# Nanobody substitutions against an Aeromicrobium DUF2188 protein

The nanobody covered a surface of β-strands and adjoining loops, where charged side chains lay among aromatic and aliphatic ones. This surface belonged to a DUF2188 domain-containing protein from Aeromicrobium, and the sequence used may represent a single domain of it. All structures and binding outcomes described here were computed, and none came from an experiment.

Target sequence: MHDAVPAPSDEVETYPRHGLWHNRLIASDGGFLGTHTTRDEAVAAGRDEARWRRVPHVVREVDGSTQRRILDDA

Starting nanobody (VHH) sequence: QVQLQESGGGLVQPGGSLRLSCSASGSISSMYAVGWYRQALGKQRELVANIYRNGGTYYIDSVKGRFTISRDNAKNMVYLQMNSLKPEDTAVYFCNAEKFRGTSGGDDIDYWGQGTQVTVSS

Backbone model:
């Protein structure tokens, strides 16, 4: 499972929806990674997911703007 | 395009149970999430429960242990079993399906039902 090489477009997205904050894997086999009541909790969890998966972490803000984090070497 | 139709709402006494159903006009197996939201009078619509295509579920704290979401992909149905109902559960309940468009930063498509009233009163 963890040995798969991520595709170039794969990433973890942290985003707000209807008053909560969520993480999801943007990938062909991707999906739900968790839901949190605060932005800070969601961002921290999303960062950890992105690091161990070796993909970028993108945070979408309430106003629709995005904040992109450069992938670490993990 | 998916159309959603809720049923099963009604008037129930505190402690009672209701089962909400949502019929979809198209496949729900490919939706990123299907779920239930509610809107009480004078309040904003809030998530109640989601079930995701990977099988994960999420419930807000106030309904954990009392409500159970499920789906039947073959019948394109989503269900919300509501037990131990309380007056604060009174709201219009909406079925929702979220279609993932495949790219980050883009808007996913929401499909909404018309809503079904749930009233919990003694």
């Amino acid at each position: 499972m963890h040995d798969a090489v991520p595709a170039p477009s794969d990433e973890v997205e942290t985003y707000p929806r209807h008053g909560l904050w969520h993480n999801r894997l943007i990938a062909s086999d991707g999906g739900f990674l968790g839901t949190h009541t605060t932005r800070d909790e969601a961002v921290a969890a999303g960062r950890d997911e992105a690091r161990w998966r070796r993909v970028p972490h993108v945070v979408r803000e309430v106003d629709g703007s995005t904040q992109r984090r450069i992938l670490d070497d993990a | 395009q998916v159309q959603l139709q809720e049923s099963g709402g009604g008037l129930v006494q505190p402690g009672g149970s209701l089962r909400l159903s949502c019929s979809a006009s198209g496949s729900i197996s490919s939706m990123y999430a299907v779920g239930w939201y509610r809107q009480a009078l004078g309040k904003q619509r809030e998530l109640v429960a989601n079930i995701y295509r990977n099988g994960g579920t999420y419930y807000i704290d106030s309904v954990k242990g009392r409500f159970t979401i499920s789906r039947d992909n073959a019948k394109n149905m989503v269900y919300l079993q509501m037990n131990s109902l309380k007056p604060e559960d009174t709201a219009v309940y909406f079925c929702n399906a979220e279609k993932f468009r495949g790219t980050s930063g883009g808007d996913d498509i929401d499909y909404w039902g018309q809503g079904t009233q749930v009233t919990v009163s003694s």

Residues were numbered sequentially along each chain, without an antibody numbering scheme. In the starting model, the binder's CDR3 met target E11, E13, R17, R24 and I26, while CDR1 and CDR2 lay around target G30, G31 and F32. Binder framework residues Y37 and L47 rested against target H18 and L20, respectively. Every substitution was in the binder, and each mutant was built from, and compared with, the best design so far.

## The flanks of the site and the CDR3 loop

D110N removed the charge from a CDR3 aspartate that formed a salt bridge with target R17. The mutant was predicted to bind worse. It could not be placed reliably on the target, but an amide is presumably a poorer partner for arginine than a carboxylate.

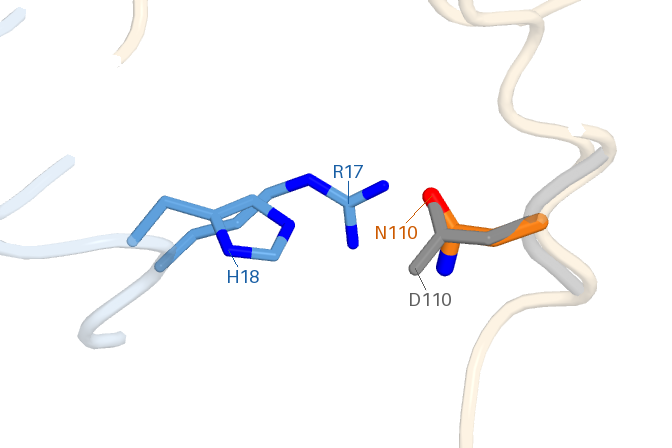
D110N laid onto the earlier design's pose near target R17 and H18, with the old side chain gray, the new one orange and target residues blue. Each close-up shows one of several predicted models, with close polar atoms joined by dashes; some don't hold up in repeat predictions, and the text doesn't count them.

Y58F took the hydroxyl off a CDR2 tyrosine lying against target L20 and T35. Predicted binding was essentially unchanged, and the tyrosine was retained. The phenylalanine kept those contacts and also reached target F32, suggesting that the ring mattered more than its hydroxyl.

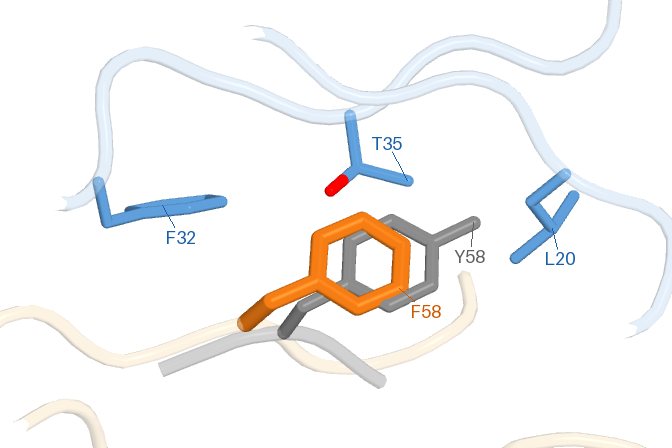
Y58F with target L20, F32 and T35.

G106A added a methyl group to a CDR3 glycine that only grazed target R60. It was predicted to strengthen binding greatly and was carried forward. The alanine packed against target R60, and the backbones of binder A106 and G105 hydrogen-bonded to target R17. Binder S104 gained hydrogen bonds to target E13 and R60. Binder Y32, R53 and W112 lost contacts with target G31, G30 and H18, respectively. Alanine is less flexible than glycine and may have settled the loop into a shape that suited these charged residues.

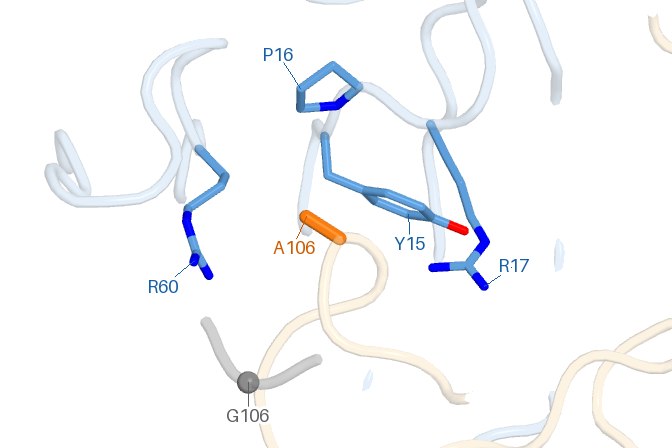
G106A with target Y15, P16, R17 and R60, the old binder laid onto the new pose.

G105T replaced the neighboring glycine, whose backbone hydrogen-bonded to target E13 and R17. Here the prediction was for much weaker binding. The threonine touched target E13 and Y15 but lacked the backbone bonds. Binder S104, D107 and D108 also lost polar links to target E13, R60 and R17, respectively. A side chain at this position probably kept the loop from approaching as closely.

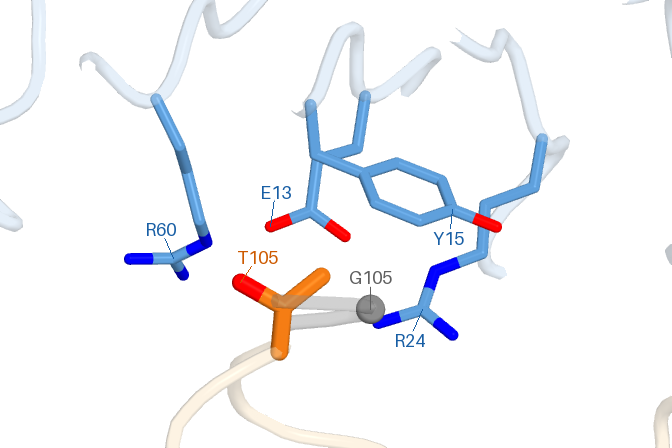
G105T with target E13, Y15, R24 and R60.

## Around target F32 and the arginines

Y52F+S104R altered a CDR2 tyrosine that rested on target F32 and the CDR3 serine that hydrogen-bonded to target E13 and R60. The pair was predicted to bind far worse, and no dependable model of the complex emerged. An arginine close to target R60 might have been repelled, but the two effects could not be separated in this mutant.

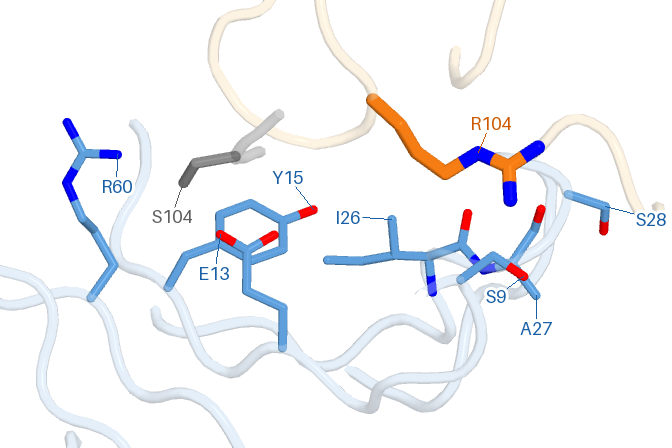
S104R laid onto the earlier design's pose, with target S9, E13, Y15, I26, A27, S28 and R60.

Y52F was next made alone, removing only the hydroxyl from the ring against target F32. This too was predicted to weaken binding sharply, with an uncertain binding position. S104R was therefore not needed for a large loss. The known contacts did not explain it, since phenylalanine should be capable of similar packing.

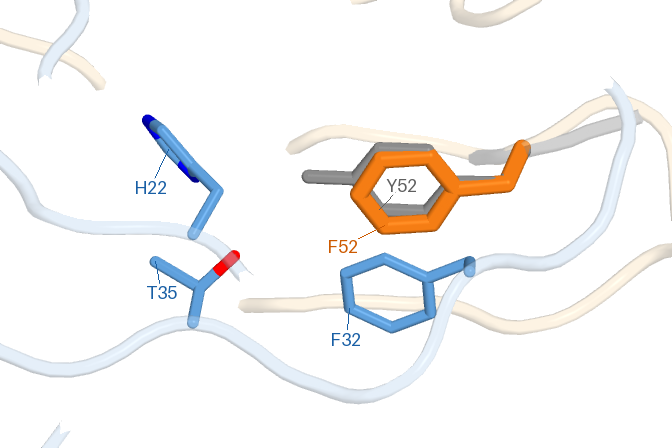
Y52F laid onto the earlier design's pose, with target H22, F32 and T35.

D108K reversed the charge of a CDR3 aspartate that paired with target R24 and hydrogen-bonded through its backbone to target R17. Much worse binding was predicted. The mutant found no well-defined placement, plausibly because lysine gave up the salt bridge and brought positive charge to an already basic patch.

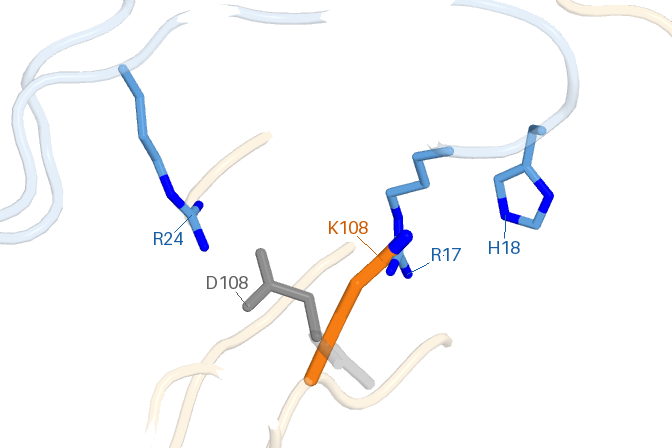
D108K laid onto the earlier design's pose, with target R17, H18 and R24.

R53K+T57I changed two CDR2 residues: an arginine that by then formed a salt bridge with target D29, and a threonine at the fringe of target F32. The mutant was predicted to bind better, and both substitutions were kept. The lysine preserved the salt bridge and also packed against target D29, while the isoleucine remained peripheral. A closer fit to the acidic loop may have helped, although neither substitution was tested alone.

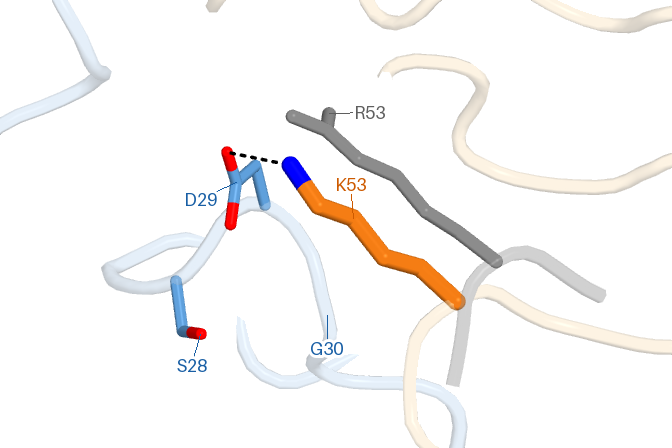
R53K with target S28, D29 and G30.

D108W put a large indole in place of the aspartate linked to target R17 and R24. Predicted binding fell steeply. The tryptophan lay against target Y15, R17 and R24, but the salt bridge and backbone bond were gone. Binder S104, G105 and D110 also lost contacts with target E13, R17 and H18, respectively. As with lysine, losing the small acidic side chain seemed costly, and extra packing did not compensate.

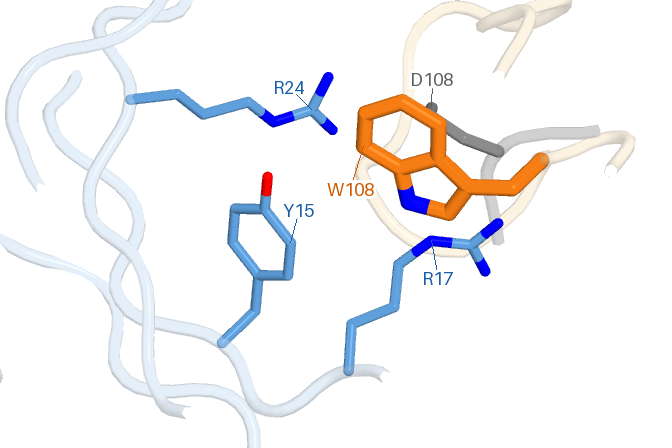
D108W with target Y15, R17 and R24.

Y52Q+G105A replaced both the ring on target F32 and the glycine bonded to target E13 and R17. The combination was predicted to weaken binding greatly, and its position on the target was unresolved. Loss of aromatic packing, crowding of the CDR3 backbone, or both could have been responsible.

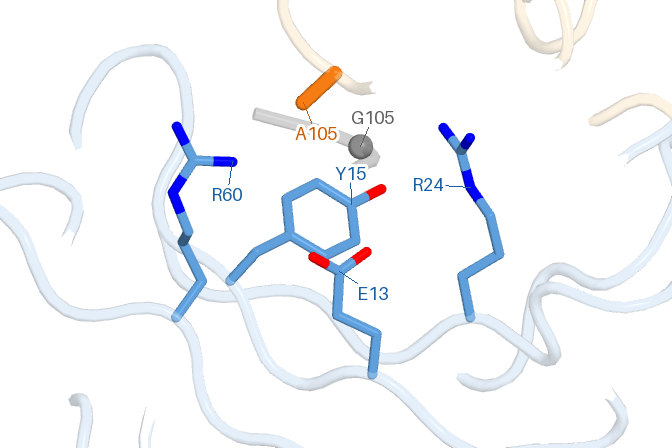
G105A laid onto the earlier design's pose, with target E13, Y15, R24 and R60.

## The target loop around D29 and its neighbors

R101T shortened and neutralized a CDR3 residue that had no persistent contact with the target. It was predicted to strengthen binding and joined the best design so far. The threonine made no lasting contact either, but binder F100 gained packing against target A27 and S28, and binder Y32 against target D29. The benefit was probably indirect, perhaps arising from a shift in how CDR3 presented its neighboring ring.

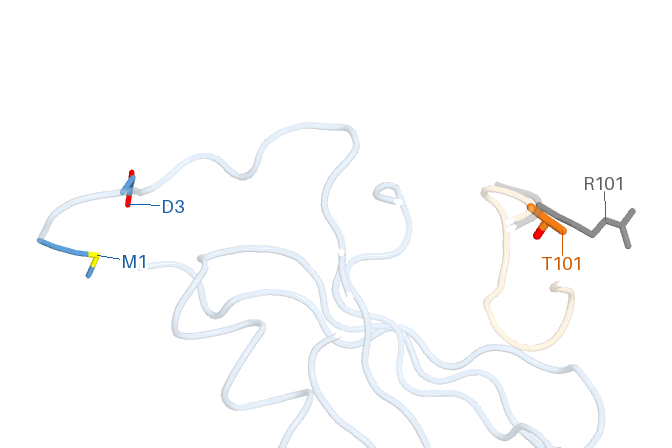
R101T with target M1 and D3.

Y32N exchanged the CDR1 tyrosine, which contacted target R24, D29 and F32, for a small amide. The mutant was predicted to bind far worse. No trustworthy arrangement was obtained, but asparagine probably could not span these residues as a broad, flat ring did.

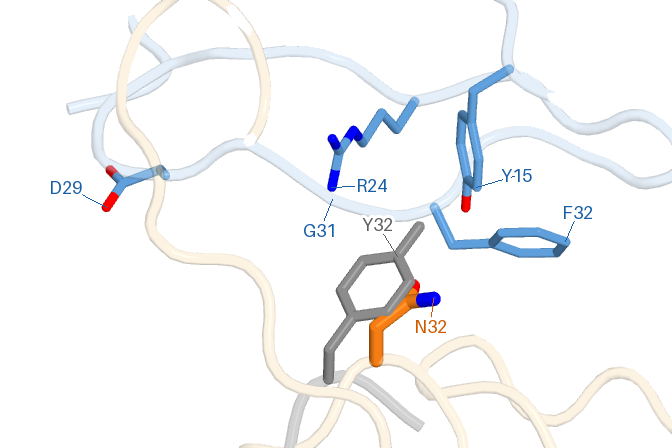
Y32N with target Y15, R24, D29, G31 and F32.

G105W+D108Y introduced aromatic side chains at the glycine bonded to target E13 and R17 and the aspartate linked to target R17 and R24. A large weakening of binding was predicted. The tryptophan lay against target E11, V58 and R68, and the tyrosine against target Y15 and R17. Neither kept the original polar bonds, and binder Y32 and F100 lost contacts with the target's A27–D29 stretch. The added bulk appeared to displace CDR3, though the share due to each substitution was unknown.

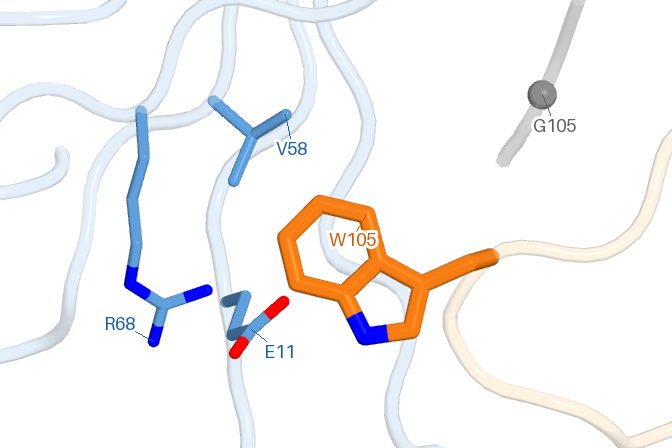
G105W with target E11, V58 and R68, the old binder laid onto the new pose.

Y52F+F100L modified the tyrosine on target F32 and the CDR3 phenylalanine that covered target R24, A27, S28 and D29. The pair was predicted to bind much worse and gave no reliable bound structure. Leucine may have covered the loop less well, but Y52F had been damaging alone in an earlier design, so the loss could not be assigned to F100L.

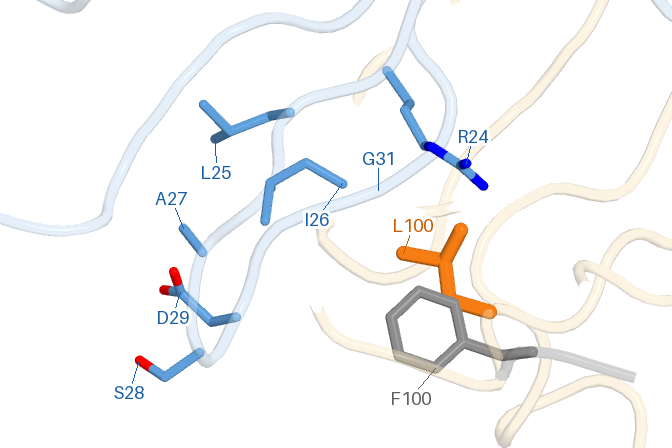
F100L with target R24, L25, I26, A27, S28, D29 and G31.

## The aromatic contacts and the patch at target R17

Y58Q replaced the CDR2 ring resting on target T35 with a flexible polar side chain. It was predicted to weaken binding greatly. The glutamine still touched target T35 and even hydrogen-bonded to it. Given the earlier tolerance of phenylalanine, the likeliest reading was that a ring offered more here than an added hydrogen bond.

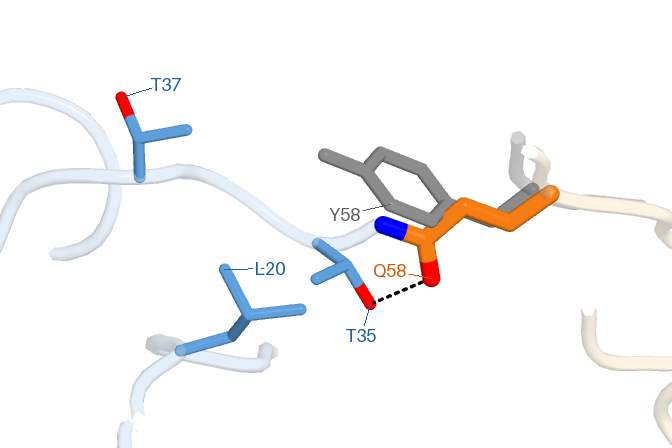
Y58Q with target L20, T35 and T37.

Y32F+Y52F removed the hydroxyls from the CDR1 tyrosine against target R24, D29 and F32 and the CDR2 tyrosine against target F32. Predicted binding stayed about level, and the pair was not adopted. Both rings kept their contacts, so neither hydroxyl seemed essential in this setting. The contacts did not reveal why Y52F was tolerated here when every other mutant containing it had fared much worse.

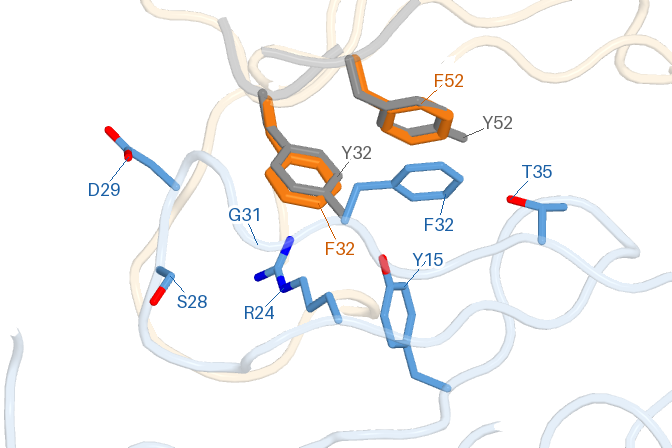
Y32F+Y52F with target Y15, R24, S28, D29, G31, F32 and T35.

I109F+D110N enlarged a CDR3 isoleucine that only brushed target R17 and neutralized the adjacent aspartate, which paired with target R17 and both touched and hydrogen-bonded to target H18. The mutant was predicted to bind far worse, with no settled position on the target. Loss of the salt bridge probably contributed, as D110N alone had suggested, but the part played by I109F remained unknown.

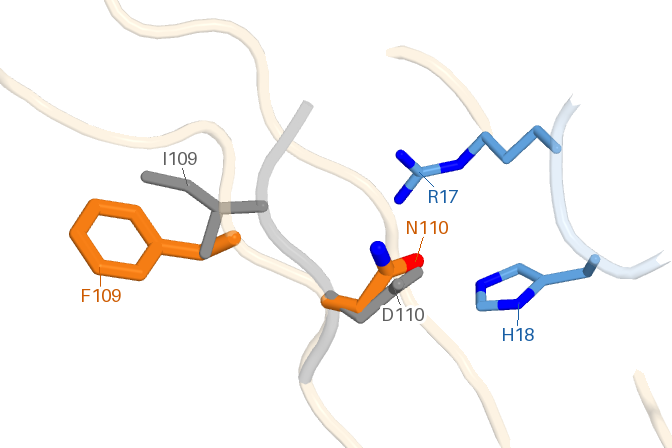
I109F+D110N laid onto the earlier design's pose, with target R17 and H18.

Y52Q, now on its own, removed the ring that lay on target F32. Far weaker binding was predicted, and the complex could not be modelled with confidence. Glutamine presumably matched the target's phenyl ring poorly, although the mixed results for Y52F showed that a ring alone was not always enough. This substitution could also have accounted for the earlier result with Y52Q+G105A.

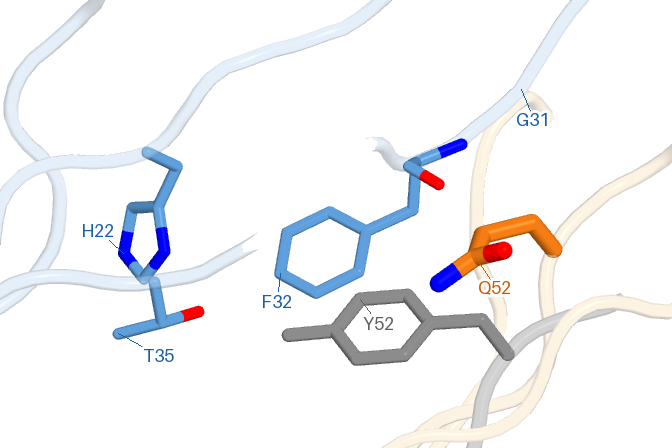
Y52Q with target H22, G31, F32 and T35.

Y32R placed a positive charge at the CDR1 position that contacted target R24, D29 and F32. The substitution was predicted to weaken binding severely. The arginine hydrogen-bonded to target Y15 but came close to the like charge of target R17, and binder F100 lost its contacts with target A27, S28 and D29. Repulsion may have added to the loss of the ring, which asparagine had also lacked and phenylalanine had preserved.

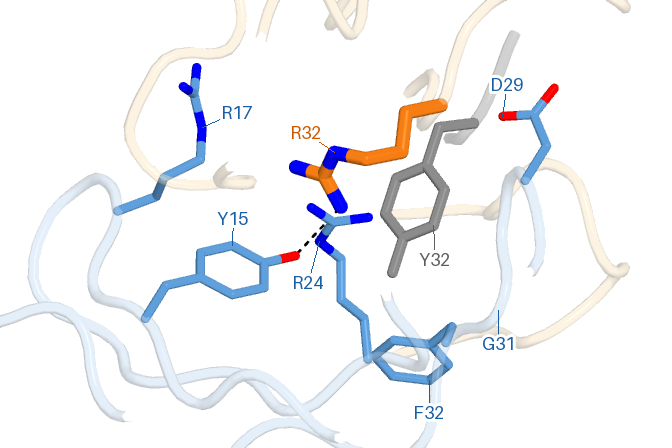
Y32R with target Y15, R17, R24, D29, G31 and F32.

## The complete interface

The best design overall carried R53K+T57I+R101T+G106A. It was predicted to bind far better than the starting nanobody, and its interface was modelled with confidence.

Final sequence: QVQLQESGGGLVQPGGSLRLSCSASGSISSMYAVGWYRQALGKQRELVANIYKNGGIYYIDSVKGRFTISRDNAKNMVYLQMNSLKPEDTAVYFCNAEKFTGTSGADDIDYWGQGTQVTVSS

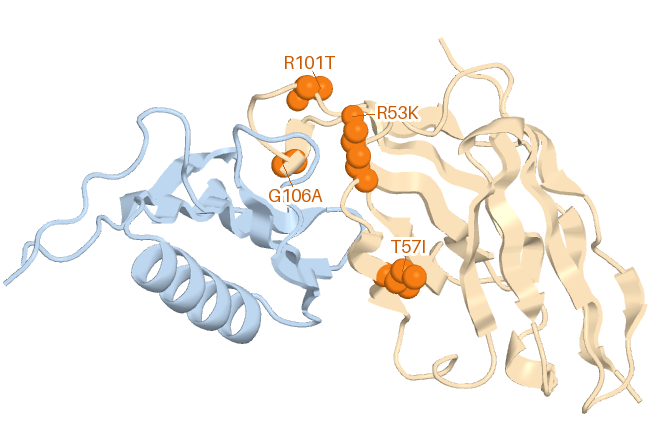
The whole final complex, with the target pale blue, the binder pale orange and side chains that differ from the start as orange spheres.

Against this target, the predictions favored a compact, acidic CDR3. Binder D108 paired with target R24, D110 with R17, and D107 and E98 with R60 and R17, respectively, although only D108 and D110 were varied. Glycine at binder position 105 and alanine at 106 supported backbone hydrogen bonds to target R17, beside binder S104 bonded to target E13 and R60.

The predictions also favored aromatic rings at binder positions 32, 52 and 58, facing target R24, D29, F32 and T35, with tyrosine the safest choice at 52. Binder F100 and a positive charge at binder position 53 served the target loop around D29. Threonine was preferred to arginine at binder position 101, despite making no steady contact.

The changes to avoid, according to the models, were adding bulk at binder position 105, removing the acids at 108 or 110, replacing the rings with nonaromatic polar side chains, and bringing positive charge toward target R17 and R24.